Researcher: An arginine stands out on one loop of this site, between a glutamate and a serine. The target is an SMI1/KNR4 family protein from Vagococcus, possibly one domain of it, and residues are numbered sequentially along each chain.

The target sequence is MNEWQIDSLASLDDNVSSFKEFIKSQSIYELDNYFILEYPRIERIFQLTLDQLHYADTLPKDFLLANDAQVVAMTIDGDFIVANDFHTWVIERSFYIEDIECFILPINKWWIAYFNQTLSSSILSL

The starting minibinder, 64 residues long, is MSAVDLARLLAVLRRIMSPEDYAALRDRSKESARRVRGRGREAVEEAIRELSDAQYEELIEELQ

Modelled complex:
Amino acid sequence: MNEWQIDSLASLDDNVSSFKEFIKSQSIYELDNYFILEYPRIERIFQLTLDQLHYADTLPKDFLLANDAQVVAMTIDGDFIVANDFHTWVIERSFYIEDIECFILPINKWWIAYFNQTLSSSILSL
Amino acid sequence: MSAVDLARLLAVLRRIMSPEDYAALRDRSKESARRVRGRGREAVEEAIRELSDAQYEELIEELQ
């Protein structure tokens, strides 16, 4: 069953907070047996991962603050979907900075592209 | 294995493996994950089983 409708996503403001409030309001915790959207658990996992990595070639510890970004989803493979009001990033499970994918899409449009099967990724199973 | 454990493990492997071997592991892990949801860990697990005894001891030491 499709827990989301494209029309509902399109009607949201393009900001991350609106998307996360929508997810919470719909009691959505996961999608397609692949994405995990359980807040605040995934944010805690993201931060704990950053705290355990001590290398210059991994995601900077200030990445969320520097980009005004929030964690939106995690996959069962350990990849993260992170967004601000204008961009969506896919953080590959190793947190290796060279493997980050950036989409010039707000998160609601990113999910619409996912549902329309128009996303391309070297990281995610789409 | 948790996402935290996986990230730490990959970071240590990147340090102890040759750049060529790590690049190959990275490519296999990414391809496995893209083909089948949930298979991203498989290539990493295989790489650990193939480590020399000296490399395995170094891995365990670094993970402490």
């Amino acid at each position: 069953m499709n827990e989301w409708q494209i029309d509902s996503l399109a009607s949201l403001d393009d900001n991350v907070s609106s998307f996360k409030e929508f997810i919470k309001s719909q009691s959505i915790y996961e999608l397609d047996n692949y994405f995990i959207l359980e807040y605040p658990r995934i944010e805690r996992i993201f931060q704990l991962t950053l705290d355990q990595l001590h290398y210059a070639d991994t995601l900077p510890k200030d990445f969320l603050l520097a980009n005004d970004a929030q964690v939106v989803a995690m996959t069962i493979d350990g990849d993260f979907i992170v967004a601000n009001d204008f961009h969506t990033w896919v953080i590959e499970r190793s947190f290796y900075i060279e493997d980050i994918e950036c989409f010039i899409l707000p998160i609601n449009k990113w999910w619409i592209a996912y549902f329309n099967q128009t996303l391309s990724s070297s990281i995610l199973s789409l | 294995m948790s996402a935290v454990d996986l990230a730490r493990l990959l970071a240590v492997l990147r340090r102890i493996m040759s750049p060529e071997d790590y690049a190959a592991l990275r490519d296999r892990s990414k391809e496995s994950a893209r083909r089948v949801r949930g298979r991203g860990r498989e290539a990493v697990e295989e790489a650990i089983r193939e480590l020399s005894d000296a490399q395995y001891e170094e891995l365990i030491e670094e993970l402490q």

Modeller: That arginine is the target's R93. Every structure and outcome here is computed, and none rests on a binding measurement. We compare each variant with the template, the best design so far.

Researcher: Binder L10, in helix 1, rests on target S94, and K30, in helix 2, forms a salt bridge with target D99. Should I prioritize L10->D with K30->R?

Modeller: No, predicted binding falls. R30 keeps that bridge and D10 pairs with target R93, but D10 also lies near the negative E92, while binder R34 loses its hold on target S121 and I123. These costs may outweigh the new pairing.

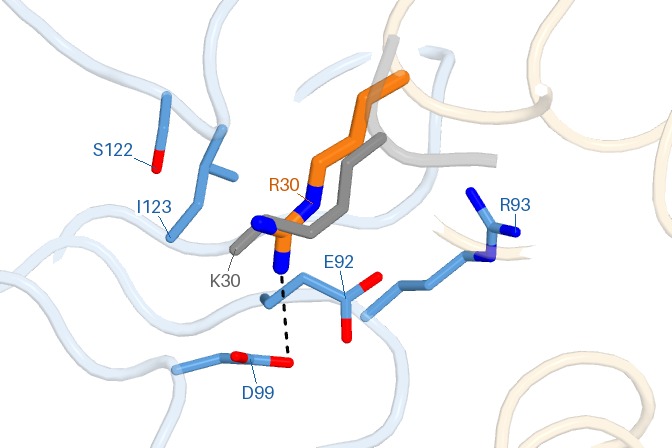
K30->R beside target E92, R93 and D99, with the old side chain gray, the new one orange and target residues blue. In every panel, a dashed line is a polar contact in that particular model; a bond that most other predictions lack is treated as absent in the text.

Researcher: Binder A3, in helix 1, grazes target I45, M74 and G78. How does A3->L, with L10->A at the S94 contact, change binding?

Modeller: It erodes predicted binding. L3 packs against I45 and M74, and A10 against R93 and S94, but the binder shifts, breaking the bridges from its R14 to target D57 and its K30 to D99. Either mutation could be responsible.

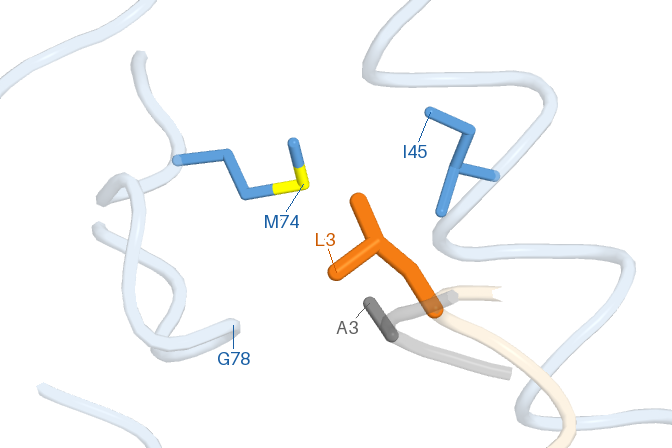
A3->L with target I45, M74 and G78.

Researcher: Binder G38, in the loop before helix 3, hydrogen-bonds to target D77 through its backbone. What happens to affinity with G38->E?

Modeller: Computed affinity falls. E38 finds no stable partner and the pose moves. The loop may need glycine's flexibility, and an acid is an awkward neighbour for D77.

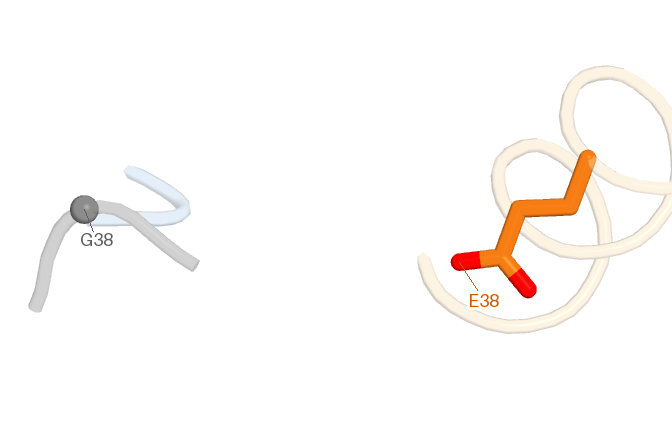
G38->E, with the old binder laid onto the new pose and no target residue near enough to draw.

Researcher: Binder R37, in the same loop, lies against target Y34 and S125 and hydrogen-bonds to Y114 and the S125 backbone. Does R37->T leave binding intact?

Modeller: No, predicted binding is badly impaired, and no reliable pose emerges. Threonine presumably lacks the reach and the hydrogen-bonding head of arginine.

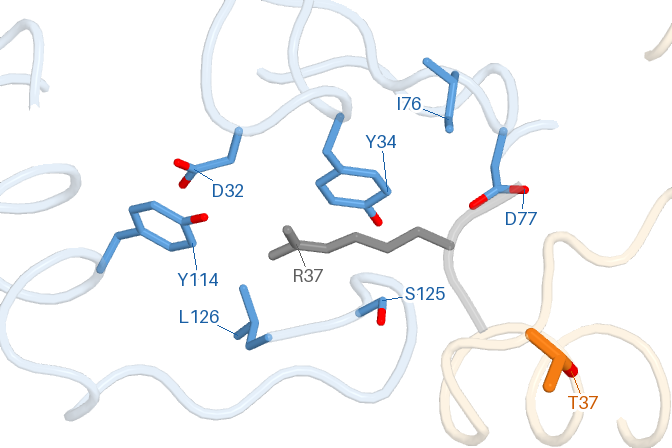
R37->T laid onto the earlier pose, with target Y34, Y114 and S125.

Researcher: Binder R15, in helix 1, leans on target Y55. R34, in helix 2, touches target S122 and I123 and hydrogen-bonds to S121 and S125. Would R15->V with R34->P compromise the hold?

Modeller: Yes, severely, by prediction, and the binder's placement becomes uncertain. Proline may distort helix 2, though the shorter valine could also contribute.

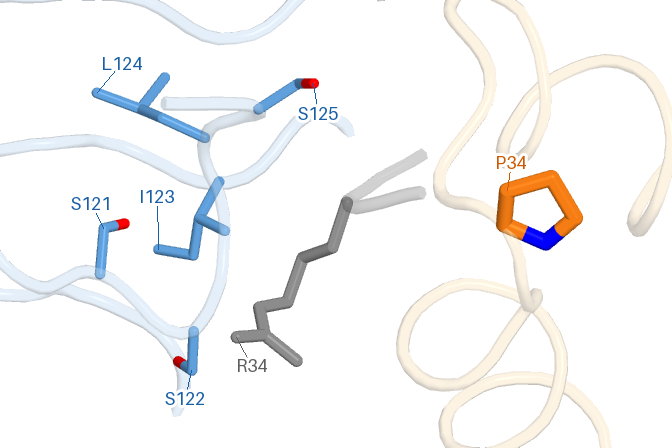
R34->P laid onto the earlier pose, beside target S121 through S125.

Researcher: Binder L6, in helix 1, packs against target R93, which S29 in helix 2 only brushes. How does L6->D with S29->Q compare with the template?

Modeller: It is predicted to underperform by a wide margin. D6 forms a salt bridge with R93, but Q29 has no lasting contact, and the binder shifts, losing its L10 contact with target S94 and its R14 bridge to D57. The new charge pair apparently cannot make up for that.

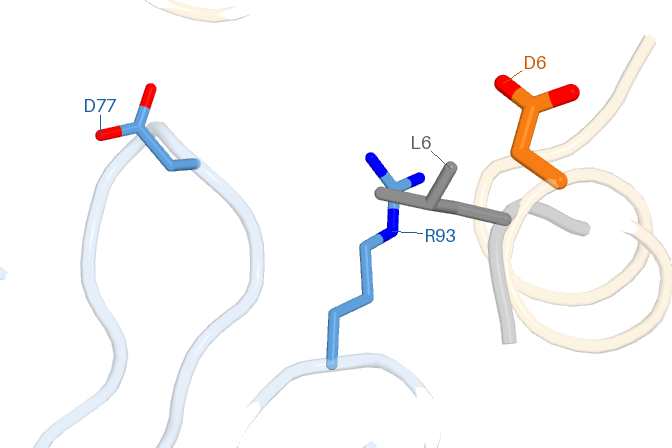
L6->D with target D77 and R93.

Researcher: Take binder L6 on target R93 again, and G38 with its backbone bond to D77. Should I prioritize L6->P with G38->P?

Modeller: No, expected binding drops sharply, with no dependable pose. Proline has no backbone NH to donate, so it could disrupt helix 1, the loop's grip on D77, or both.

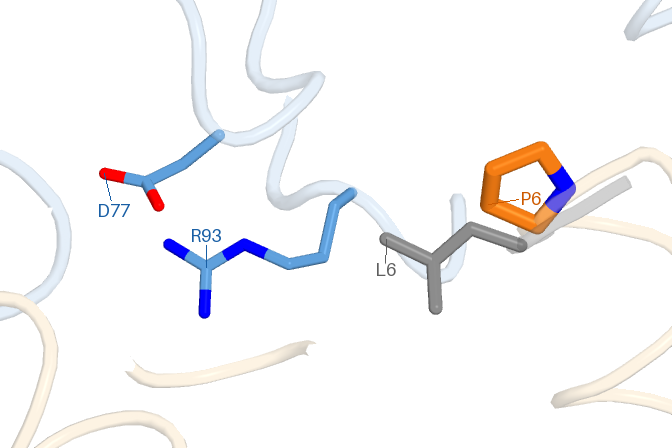
L6->P laid onto the earlier pose, with target D77 and R93.

Researcher: Binder R41, in helix 3, hydrogen-bonds to the backbone of target I76. Briefly, what does R41->I do?

Modeller: It weakens modelled binding. I41 makes no steady contact, and the binder moves, losing its L6 packing on target R93. Isoleucine's side chain cannot hydrogen-bond, which probably removes an anchor.

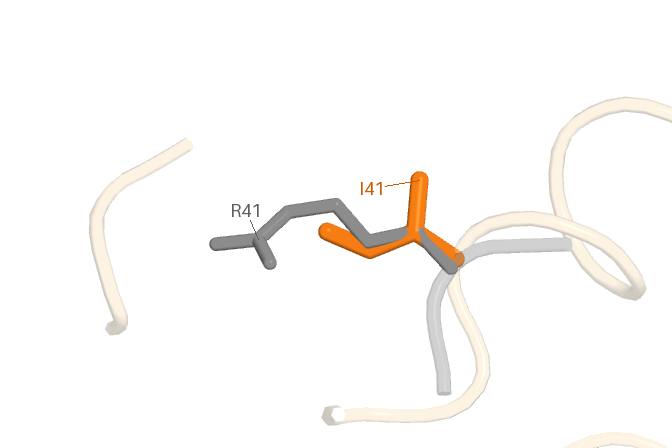
R41->I, with the old binder laid onto the new pose and no target residue near enough to draw.

Researcher: Binder A3 only skims target I45, M74 and G78, as S29 does R93. What happens to affinity with A3->R and S29->L?

Modeller: Predicted affinity falls steeply, and the complex has no trustworthy pose. A charge may suit that nonpolar patch poorly, or leucine may crowd R93.

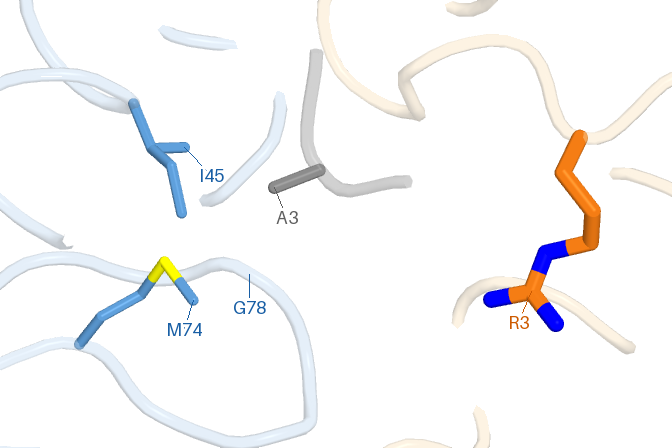
A3->R laid onto the earlier pose, with target I45, M74 and G78.

Researcher: Back to binder L10 on target S94 and K30 paired with D99. Does L10->E with K30->R leave binding intact?

Modeller: Yes, and predicted binding improves, making this the new template. E10 bridges to target R93, though it lies near E92. R30 pairs with E92 and touches I123, despite nearing R93. Binder S29 gains a hydrogen bond to R93, and R14 one to S94. The earlier D10 variant also carried R30, so the difference between them lies in glutamate, whose extra length probably lets these charges settle better.

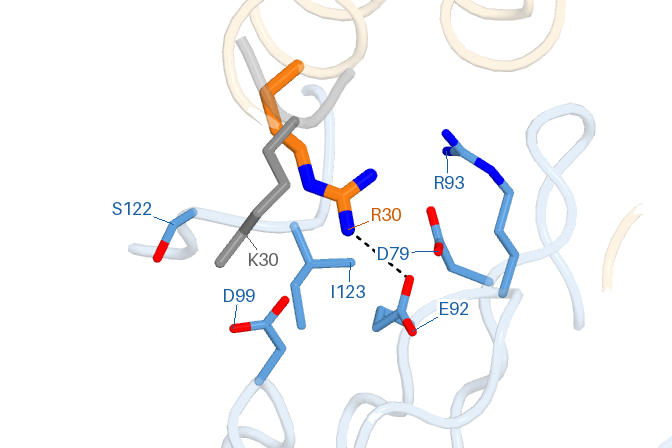
K30->R with target E92, R93, D99 and I123.

Researcher: Binder R15 starts out against target Y55, and in this template R37 touches Y34 and bonds to the S125 backbone. Would R15->Y with R37->K compromise the hold?

Modeller: Yes, it is predicted to loosen greatly, leaving no credible pose. Together with the threonine result, this suggests that position 37 needs arginine's broad guanidinium group, but Y15 could share the blame.

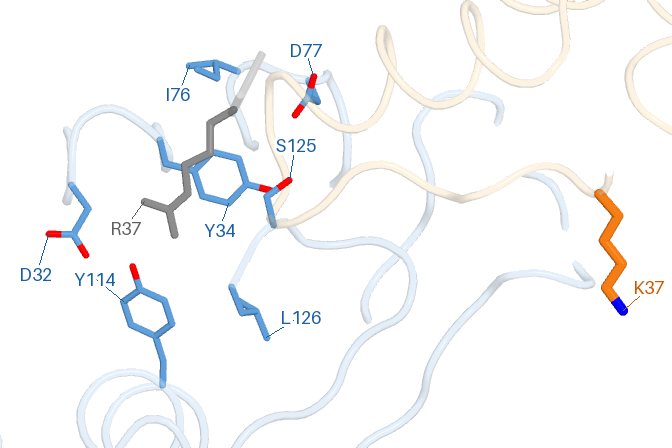
R37->K laid onto the earlier pose, with target Y34, Y114 and S125.

Researcher: Binder R14, in helix 1, bridges to target D57, hydrogen-bonds to S94 and lies on Y96. How does R14->L compare with the template?

Modeller: It is predicted to do far worse, and its position on the target is unresolved. Leucine might still pack, but can supply neither polar interaction.

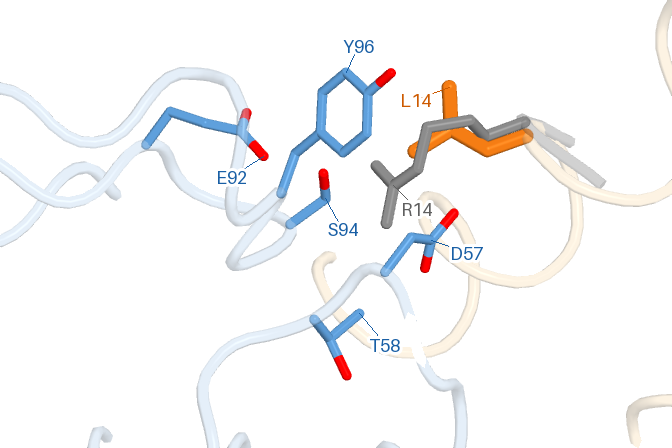
R14->L laid onto the earlier pose, with target D57, S94 and Y96.

Researcher: Binder R26, in helix 2, forms a salt bridge with target D99. Should I prioritize R26->Y?

Modeller: No, computed binding falls a long way. The binder adopts a different pose, with Y26 hydrogen-bonded to target E92 and packed against E92 and S94. A neutral ring seems a poor substitute for the charge facing D99.

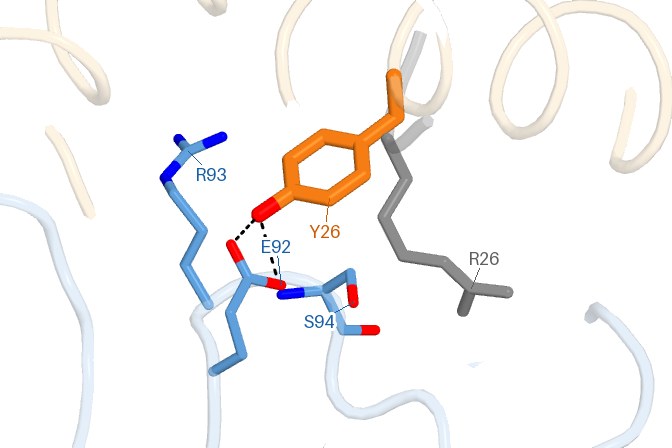
R26->Y, with the old binder laid onto the new pose, beside target E92, R93 and S94.

Researcher: Binder R14 holds target D57, S94 and Y96, and S29 hydrogen-bonds to R93. How does R14->K with S29->Q change binding?

Modeller: It erodes predicted binding severely, and no convincing pose remains. Lysine keeps the charge but may not serve several partners as arginine does. Q29 also appears in an earlier variant that fares poorly, so the cause is ambiguous.

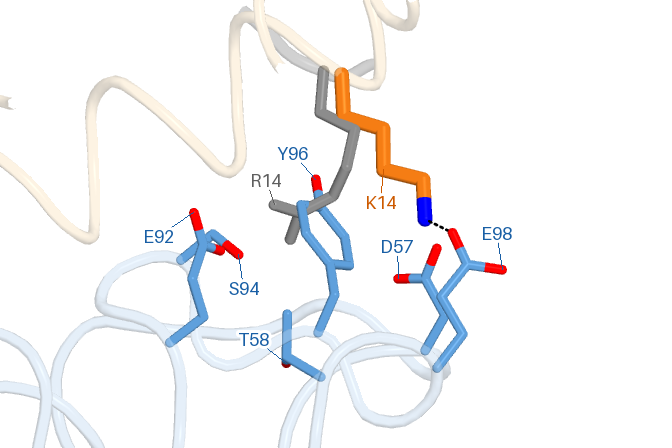
R14->K with target D57, S94 and Y96.

Researcher: Binder A7, in helix 1, makes only glancing contact with target T49, L53, R93 and S94. What happens to affinity with A7->L?

Modeller: Predicted affinity rises, and this becomes the template. L7 packs against target T49, G78, F80 and R93, apparently filling a hollow that alanine leaves open. Binder V4 trades target L48 and Q52 for I45, and E10 no longer sits close to E92.

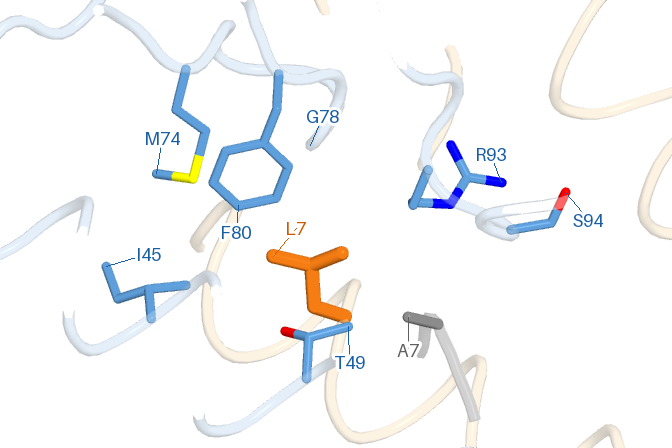
A7->L with target T49, G78, F80 and R93.

Researcher: Binder R39, at the start of helix 3, hydrogen-bonds to target D77 through its backbone. Does R39->G leave binding intact?

Modeller: Yes, modelled binding improves, so G39 joins the template. The backbone bond survives, and binder R41 adds its own to D77, although R34 loses one to target S125. Glycine may help the turn fit around the aspartate.

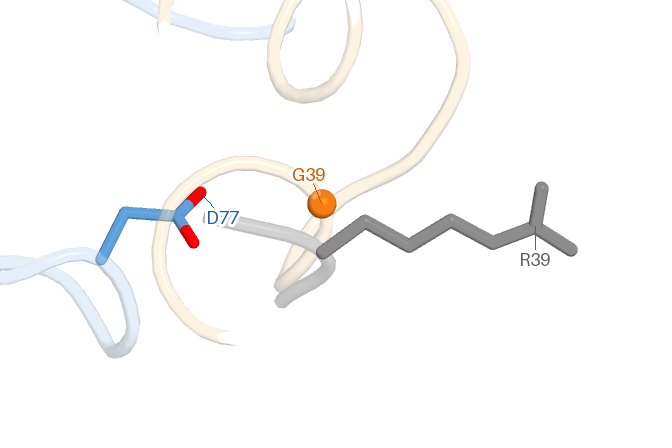
R39->G with target D77.

Researcher: Binder L7 now sits on target F80 and R93, while its neighbour R8 scarcely reaches Q52. Would L7->M with R8->Q compromise the hold?

Modeller: Unlikely; the hold is predicted to tighten, and both mutations are kept. M7 touches target I45, T49, G78, F80 and R93, and binder A11 and R14 settle against L53. Q8 only brushes L48 and Q52. Flexible methionine may fit the hollow more fully, but no variant separates the two mutations.

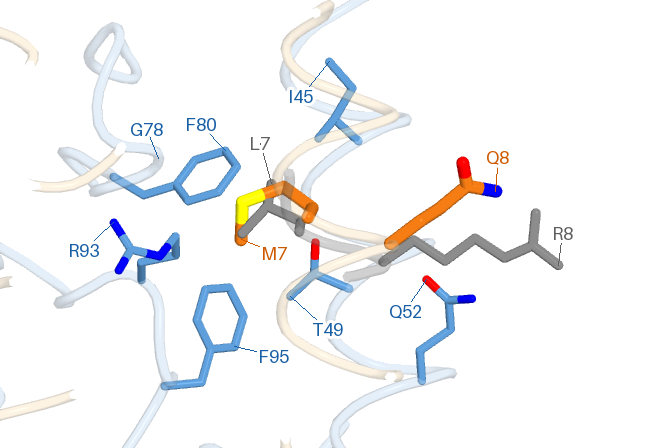
L7->M and R8->Q with target I45, T49, Q52, G78, F80 and R93.

Researcher: Which design comes out best overall?

Modeller: That last variant, which carries A7->M, R8->Q, L10->E, K30->R and R39->G. It is predicted to bind far better than the start, with a confidently modelled interface.

Its sequence is MSAVDLMQLEAVLRRIMSPEDYAALRDRSRESARRVRGGGREAVEEAIRELSDAQYEELIEELQ

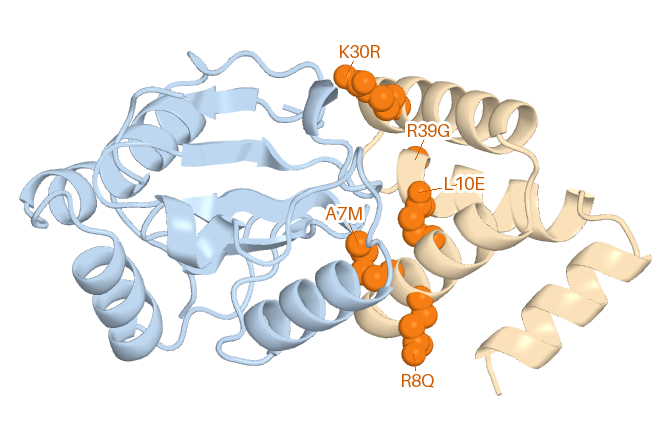
The final complex, with the target pale blue, the binder pale orange and side chains that differ from the start as orange spheres.

Researcher: What does this target want from a binder?

Modeller: The predictions favor a sizeable nonpolar side chain at binder position 7, in the hollow by target I45, T49 and F80. Around target R93 they favor leucine at 6, serine at 29, and glutamate over aspartate at 10, as seen alongside R30, which ends up paired with D99.

They favor arginines at 14 for target D57 and Y96, at 26 for D99, and at 37 for Y34, Y114 and S125. Binder positions 38 to 41 grip target D77 through their backbone, best modelled as three glycines followed by arginine.

They disfavor replacing the arginines at 14, 26, 37 or 41, or putting an acid at 38. Variants with interface prolines or larger residues at 3 or 29 also fare poorly, though that evidence comes only from paired mutations.